# Fitting a nanobody to a charged helical surface

A helix that mixes charged and nonpolar side chains poses an awkward chemical problem. A binder must cover the greasy groups to gain from excluding water, yet any charge it buries along the way needs a new partner. Such a surface lies near the N-terminus of the target here, a VRR-NUC domain-containing protein from Bacillota.

Target sequence: MNEKMIEARLRDGVKALGGVAYKWVSPGNAGVPDRVVALPGGAVHFIELKREGGKPTRMQKAQIARLRALGADCAVVYGLAGVESYLKIAREVVQHGISTARLPEILH

Starting nanobody: QVQLVESGGGLVQAGGSLRLSCAASGFTSDELYTYWYRQAPGKEREWVAAIDSIEGDTEYADSVKGRFTISRDNAKNTVYLQMNSLKPEDTAVYYCYVSSDGGYWGQGTQVTVSA

This is the structural model for those sequences.
């Protein structure tokens, strides 16, 4: 799958919820998640986008594990199906105004 | 003003075919990503197929691979979903979604596949 299609769906889906999905680059820190999503109400989610059949690199897994150990909401999102699953969760977070459940680590 | 008009839905017997159309107008960008989704009664909306307007890359959900073909006519700004070998499980409202500078949904078109 064209990764641009997955990225565009996430970006515009988050925008429709009133949020923003920024591409995240941390020079010198390989493997940080691809995106930081900020939602109305203050929730922040770190998102690693992968096409179907892709896998996080060893460095990406390490960064994701570190972020989750610190209590951050961080997920690996596979393909368009995974983005749809994420957007459903994001909509619930916006509607309830409280992030009460931890973001699942893996979304398909 | 952006408009998406879906058409081509209807009633068909299992094993039959339908072609859905999504005609787009009013977009200011040439880079469009078009997606088909469907929602069966009592179920969550699910992604079906996608195509980009520049490179023409296509992708399909596993449940429709080999049966559905997504295509684009750039001269008409229209995306098609050719649905072959239809099954009752394909019964749903089918939605066109276009992502560009923002995301836009069509109104949906009903597809009903009788046993």
């Amino acid at each position: 799958m064209n990764e641009k299609m997955i990225e565009a769906r996430l970006r515009d889906g988050v925008k429709a919820l009133g949020g923003v999905a920024y591409k995240w680059v941390s020079p010198g820190n390989a493997g940080v998640p691809d995106r930081v999503v900020a939602l109305p109400g203050g929730a922040v989610h770190f998102i690693e986008l992968k096409r179907e059949g892709g896998k996080p690199t060893r460095m990406q897994k390490a960064q994701i594990a570190r972020l989750r150990a610190l209590g951050a909401d961080c997920a690996v999102v596979y393909g368009l199906a995974g983005v749809e699953s994420y957007l459903k969760i994001a909509r619930e977070v916006v509607q309830h105004g409280i992030s009460t459940a931890r973001l699942p680590e893996i979304l398909h | 003003q952006v408009q998406l008009v879906e058409s081509g839905g209807g009633l068909v017997q299992a094993g039959g075919s339908l072609r859905l159309s999504c005609a787009a107008s009013g977009f200011t960008s040439d880079e469009l990503y078009t997606y088909w989704y469907r929602q069966a009664p009592g179920k969550e909306r699910e992604w079906v197929a996608a195509i980009d307007s520049i490179e023409g890359d296509t992708e399909y959900a596993d449940s429709v691979k080999g049966r559905f073909t997504i295509s684009r006519d750039n001269a008409k700004n229209t995306v098609y979903l050719q649905m072959n070998s239809l099954k009752p499980e394909d019964t749903a409202v089918y939605y066109c979604y276009v992502s560009s500078d923002g995301g836009y949904w069509g109104q949906g078109t009903q597809v009903t596949v009788s046993a």

Residues are numbered sequentially along each chain, not by an antibody scheme, and mutations always refer to the binder. All structures and binding outcomes are computed rather than measured. Each candidate is compared with the parent sequence, the best design so far.

## CDR2 and CDR3 along the first helix

The first candidate is D57G/G102A. In CDR2, D57 rests against target N2, while in CDR3 the backbone of G102 hydrogen-bonds to target D12. For this pair, the model expects binding to hold, and the parent stays. Both contacts fade, but binder Y97 gains a hydrogen bond to target D12, which may compensate.

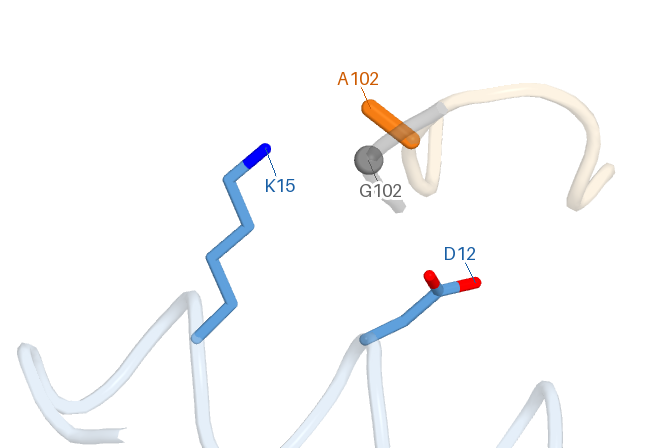
G102A near target D12 and K15, with the old side chain in gray, the new one in orange and target residues in blue. In every panel, a dashed line is a polar contact in that particular model; a bond that most other predictions lack is treated as absent in the text.

D52E/S99M/S100K/D101Q alters a set of polar contacts. D52 hydrogen-bonds to target N2, S99 to target A8 and D12, and the S100 backbone to target R11, while D101 pairs with target K15. In terms of predicted binding, these mutations make the binder far inferior to the parent. No reliable pose emerges. Methionine cannot reproduce the hydrogen bonds of serine, though any of the changes could contribute.

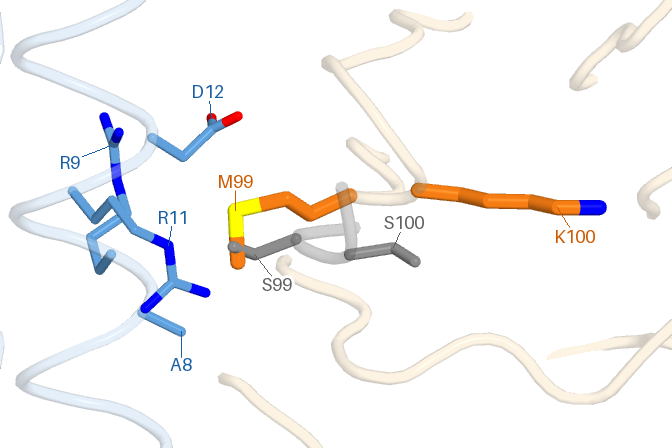
S99M and S100K beside target A8, R9, R11 and D12.

In A50I/I51L/D57Q/Y97D, the first two CDR2 residues only graze target M5, D57 touches target N2, and Y97 in CDR3 lies against target R9. There is reason to expect much weaker binding, and the model cannot place the binder with confidence. One suspect is the aspartate at 97, which brings negative charge near target D12.

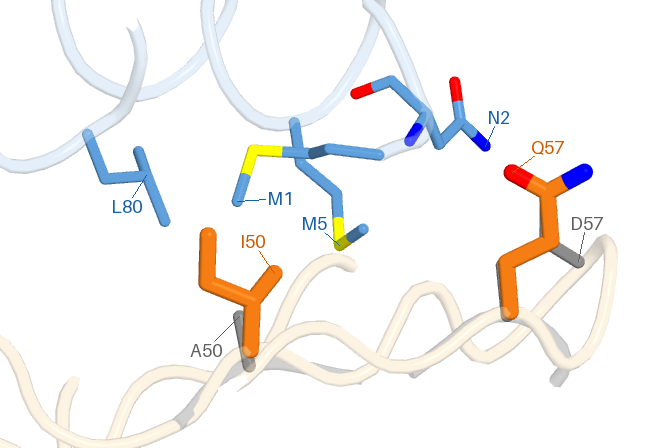
A50I and D57Q, laid onto the parent's pose, with target M1, N2, M5 and L80.

E59L/G102R replaces a CDR2 glutamate that hydrogen-bonds to the backbone of target M1, along with the glycine bonded to target D12. The model expects binding to rise, and this becomes the parent sequence. L59 settles against target M5 and L80, whereas R102 only brushes target D12 and K15, and binder Y97 picks up a hydrogen bond to that aspartate. Leucine plausibly suits the nonpolar patch better than a carboxylate, but its effect is not isolated.

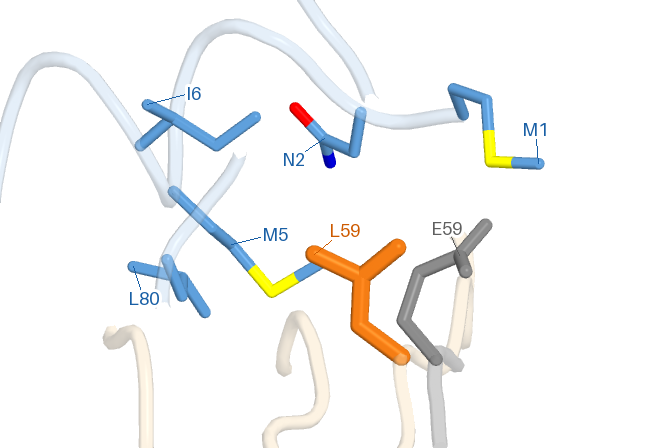
E59L among target M1, N2, M5, I6 and L80.

## The side chains around target M5 and A8

Y33F removes the hydroxyl from a CDR1 ring that lies across target K4, M5 and A8. In the prediction, this leaves the binder on par with the parent, which is retained. Phenylalanine keeps the same packing, although binder S99 and S100 lose hydrogen bonds to target R11. The hydroxyl appears dispensable.

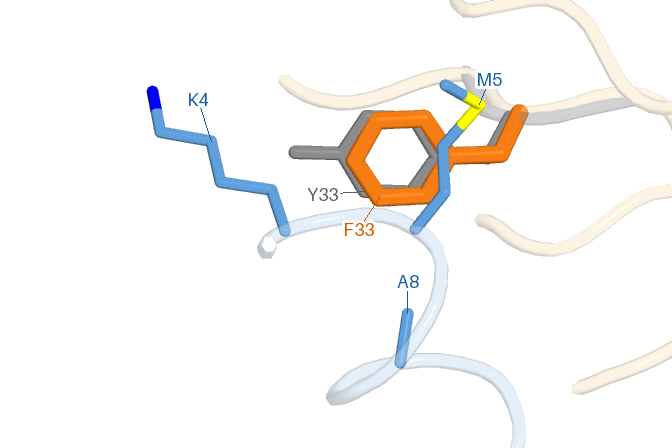
Y33F against target K4, M5 and A8.

Y35W/Y97F changes two other tyrosines, both touching target R9. Y35 in CDR1 hydrogen-bonds to the backbone of target M5, and Y97 to target D12. Binding is expected to be much weaker, and no convincing complex forms. Both hydroxyls are gone, and tryptophan may be too bulky for this central position.

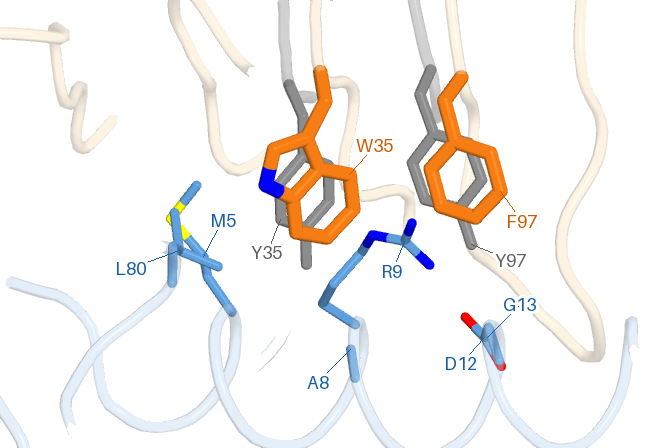
Y35W and Y97F with target M5, A8, R9, D12 and L80.

A50L enlarges a side chain that scarcely reaches target M5 and L80. For this mutation, the model expects binding to rise, and it is carried forward. L50 packs against target M5, and the pose shifts. Binder Y35 leaves that methionine to hydrogen-bond with target D12 and the A8 backbone, while binder Y33 reaches target R11. The leucine probably fills spare room and reseats its neighbors on the helix.

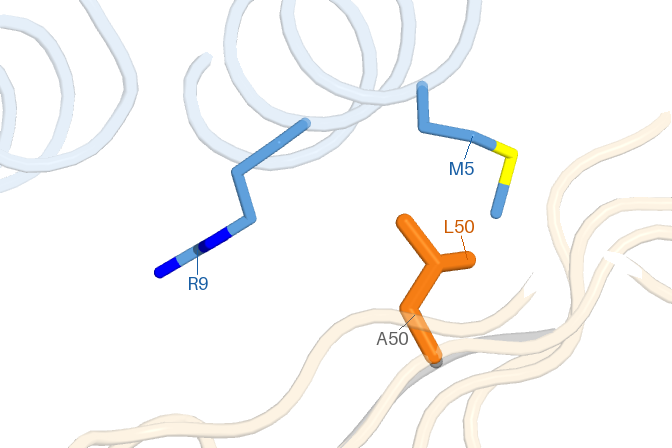
A50L near target M5 and R9, with the earlier binder laid onto the new pose.

## The loops facing target K4 and K15

D52A/S100M/R102N/G103N acts at both ends of the site. D52 now forms a salt bridge with target K4, the S100 backbone bonds to target K15, and R102 and G103 skim that same lysine. Predicted binding is on par with the parent, so nothing is adopted. A52 loses the bridge but still touches target M5, and N103 bonds to the target K15 backbone. Binder S99 loses its bond to target D12, while L50 and L59 gain packing. Gains and losses seem to cancel.

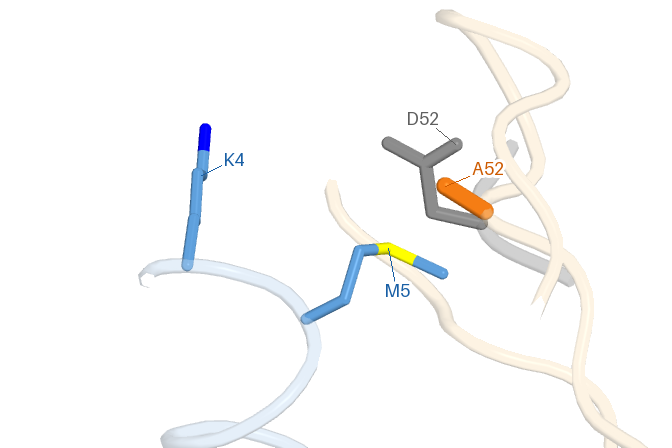
D52A beside target K4 and M5.

Y97D/S100L replaces the tyrosine now bonded to the backbone of target A16 and the serine whose backbone meets target K15. There is reason to expect far weaker binding, with no dependable pose. Aspartate at 97 has now appeared in two such candidates, consistent with repulsion from target D12, though it is never tested alone.

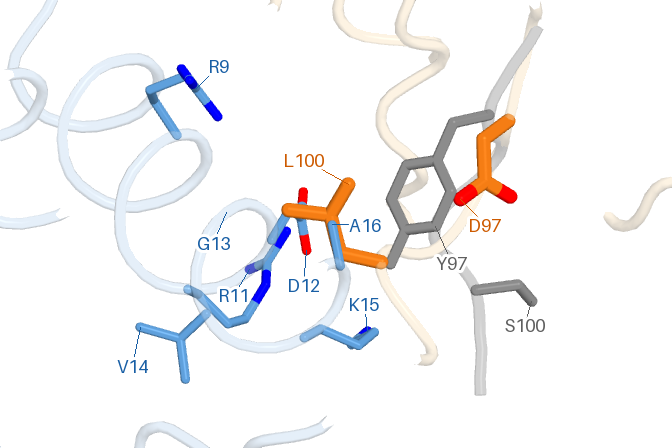
Y97D and S100L, laid onto the parent's pose, along target R11, D12, K15 and A16.

In T34D/E55G/G56L/S99E, T34 in CDR1 and G56 in CDR2 have no lasting target contact. E55 pairs with target K4, and S99 hydrogen-bonds to target D12 and K15. The model expects binding to fall sharply and finds no settled arrangement. Glutamate at 99 would face the target's aspartate, a likely source of repulsion.

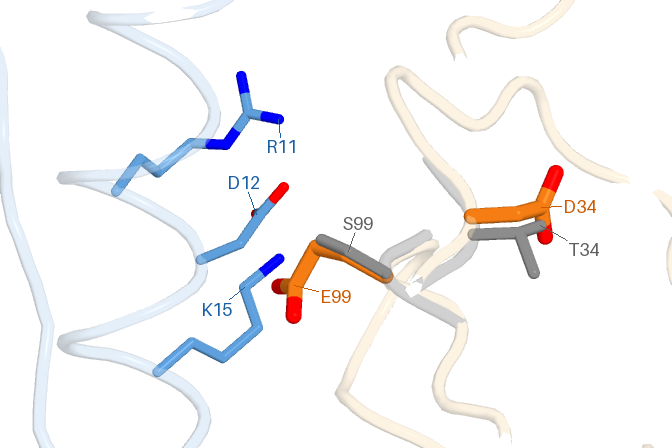
S99E and T34D, laid onto the parent's pose, near target R11, D12 and K15.

E55R/L59E/R102G/G103P changes the glutamate paired with target K4, the leucine on target M5 and I6, and the two residues skimming target K15. The modelled binder is far inferior to the parent. P103 packs against target K15, but R55 hardly touches target K4, and binder D52 also loses its bridge there. E59 lies against target M1 and M5. Lost charge pairing and a carboxylate on a greasy surface could both be costly.

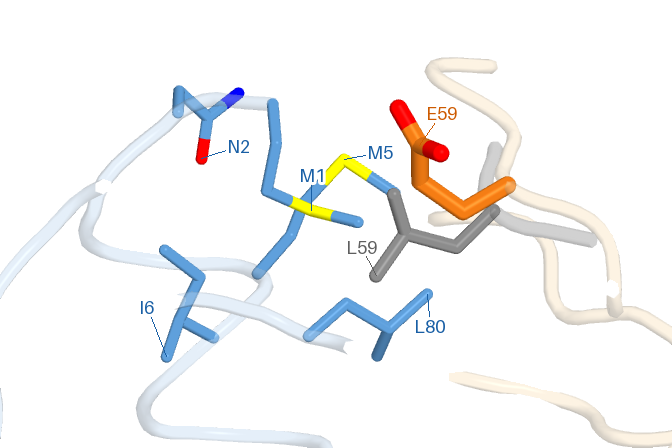
L59E among target M1, N2, M5, I6 and L80.

## CDR2 and its neighbors at the helix tip

L50Y/L59I varies the two leucines on target M5, of which L59 also touches target I6. Much weaker binding is expected. Y50 still contacts the methionine, but the pose shifts and I59 moves to target M1 and N2. Binder Y35 gives up its bonds to target A8 and D12 and returns to target M5. This largely undoes the rearrangement seen with A50L, suggesting that shape matters here as well as hydrophobicity.

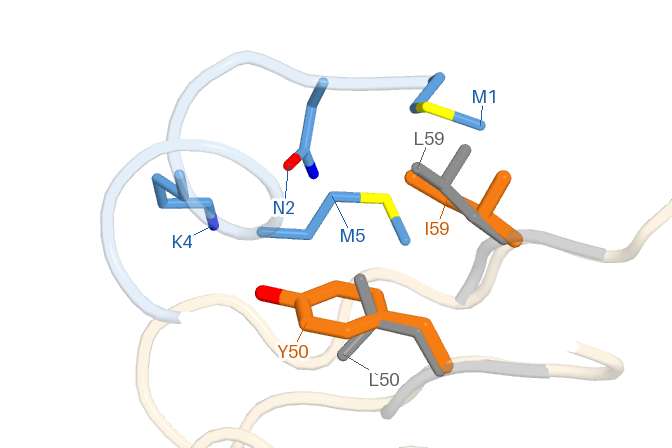
L59I and L50Y near target M1, N2, K4 and M5, with the earlier binder laid onto the new pose.

Y33V/D57W exchanges the ring on target A8 and R11 and an aspartate that now pairs with target K4 and touches M5. The model expects binding to fall steeply and offers no trustworthy pose. Valine may be too short to replace the ring, or tryptophan may crowd the helix tip.

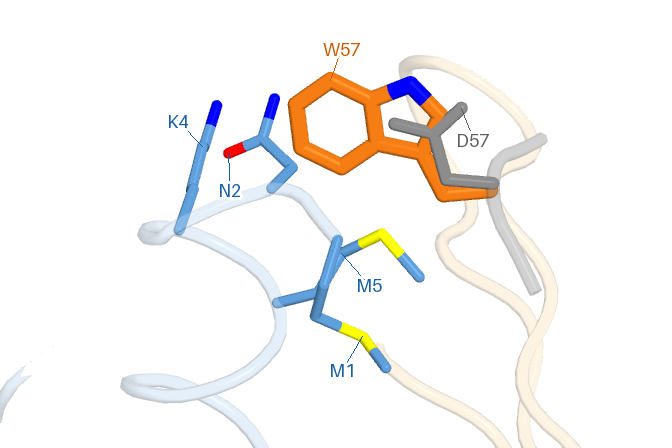
D57W beside target M1, N2, K4 and M5.

Y33F/G56L/Y97M/G103A changes the same ring, a glycine without steady contacts, the tyrosine bonded to target A16, and the glycine grazing target K15. In terms of predicted binding, the candidate is superior and becomes the parent sequence. F33 spans target K4, A8 and R11, and A103 packs against target K15. L56 makes no lasting contact, and M97 only brushes target D12. The added packing may help, but these modest changes do not clearly explain the gain.

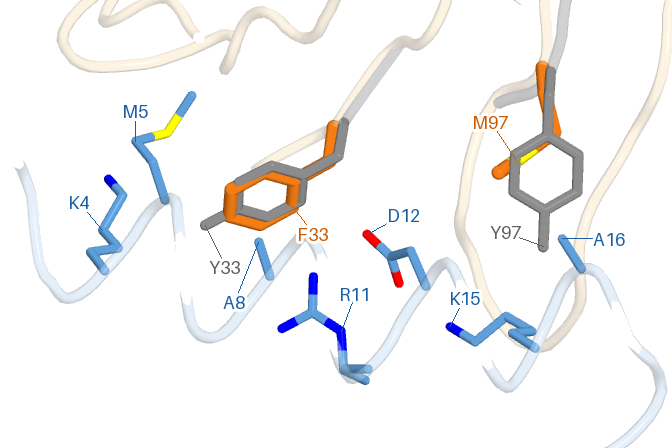
Y33F and Y97M along target K4, A8, R11, D12, K15 and A16.

## The acidic rim and the flanking positions

E55L/D57I removes two CDR2 carboxylates, one paired with target K4 and the other hydrogen-bonded to target N2. There is reason to expect far weaker binding, and the pose becomes uncertain. Two nonpolar side chains probably suit this exposed, polar edge poorly.

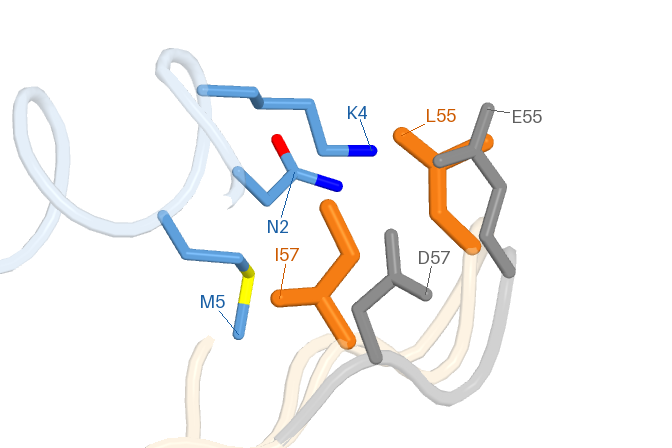
D57I and E55L, laid onto the parent's pose, near target N2, K4 and M5.

E55N changes only the glutamate paired with target K4. The model expects binding to hold, and the parent stays. N55 makes little contact with the lysine, so this salt bridge seems expendable, perhaps because binder E31 and D52 lie close enough to serve the same charge.

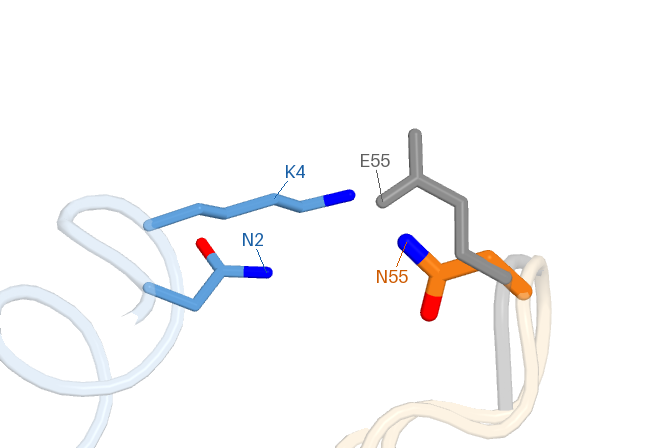
E55N beside target N2 and K4.

In E31D/L59E/M97Y/R102G, E31 in CDR1 pairs with target K4, L59 covers target M5, I6 and L80, and M97 and R102 lightly touch target D12 and K15, respectively. The predicted result is far inferior to the parent. D31 keeps the bridge and Y97 gains backbone hydrogen bonds to target D12 and A16, but E59 loses target I6 and sits against M5 and L80. Burying that charge is a plausible penalty, although L59E and R102G always occur together and cannot be separated.

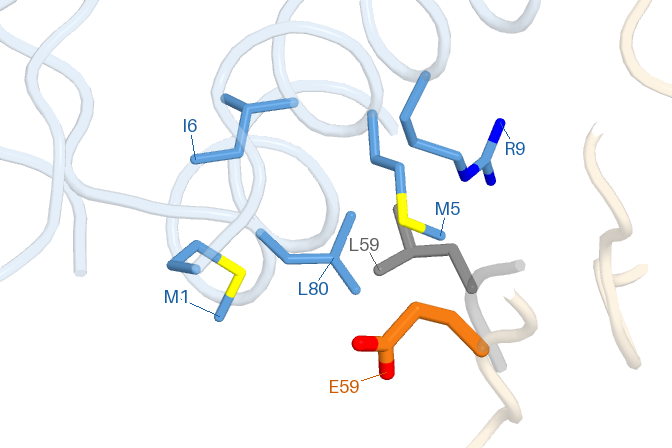
L59E among target M1, M5, I6, R9 and L80.

I51K/R102F replaces residues that barely reach target M5 and K15, respectively. Binding is expected to be weaker. The new side chains remain just as marginal, while framework residue E44 of the binder loses its salt bridge to target R91. The local contacts explain little, though lysine may disturb the nanobody's core, toward which position 51 usually points.

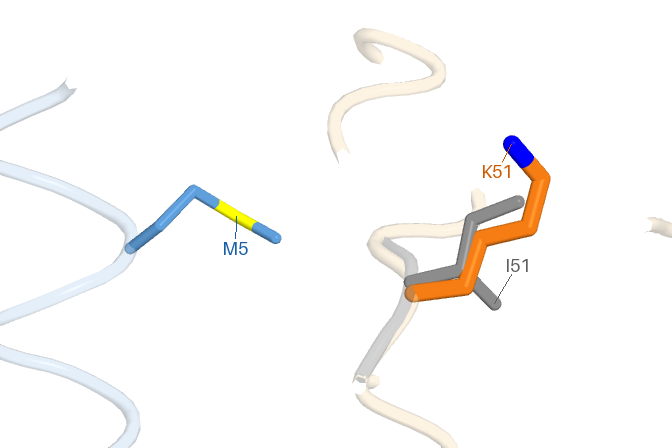
I51K near target M5.

## The interface as a whole

The best design is the Y33F/G56L/Y97M/G103A candidate, which also inherits E59L, G102R and A50L. It has a confidently modelled interface and is predicted to bind far better than the starting nanobody.

Final sequence: QVQLVESGGGLVQAGGSLRLSCAASGFTSDELFTYWYRQAPGKEREWVALIDSIELDTLYADSVKGRFTISRDNAKNTVYLQMNSLKPEDTAVYYCMVSSDRAYWGQGTQVTVSA

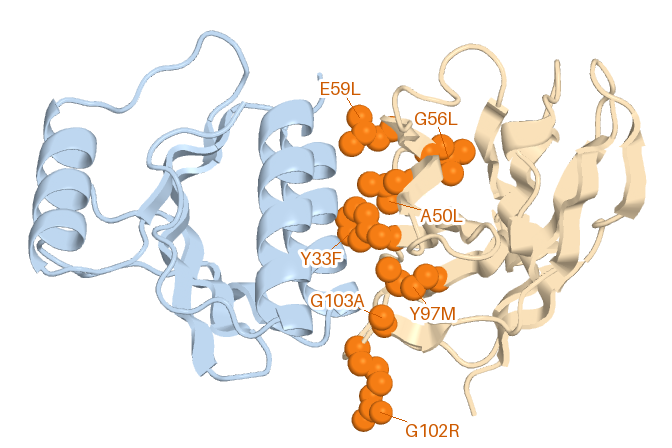
The final complex, with the target in pale blue, the binder in pale orange and side chains that differ from the start as orange spheres.

The predictions favor leucines at binder positions 50 and 59, covering the nonpolar patch of target M5, I6 and L80. Only A50L shows a gain in isolation. Along the helix, they favor an aromatic ring at 33 over target A8, with Y35 and the small, polar S99 hydrogen-bonding to target D12. The binder's framework completes the site, with Y37 and W47 meeting target R9, and A103 in CDR3 rests on target K15.

Around target K4 and N2, the predictions favor a polar, mostly acidic rim at binder positions 31, 52, 55 and 57, although not every salt bridge is needed. On the evidence of combined mutations, they disfavor acids at 59, 97 or 99, larger rings at 35 or 50, and nonpolar replacements at both 55 and 57.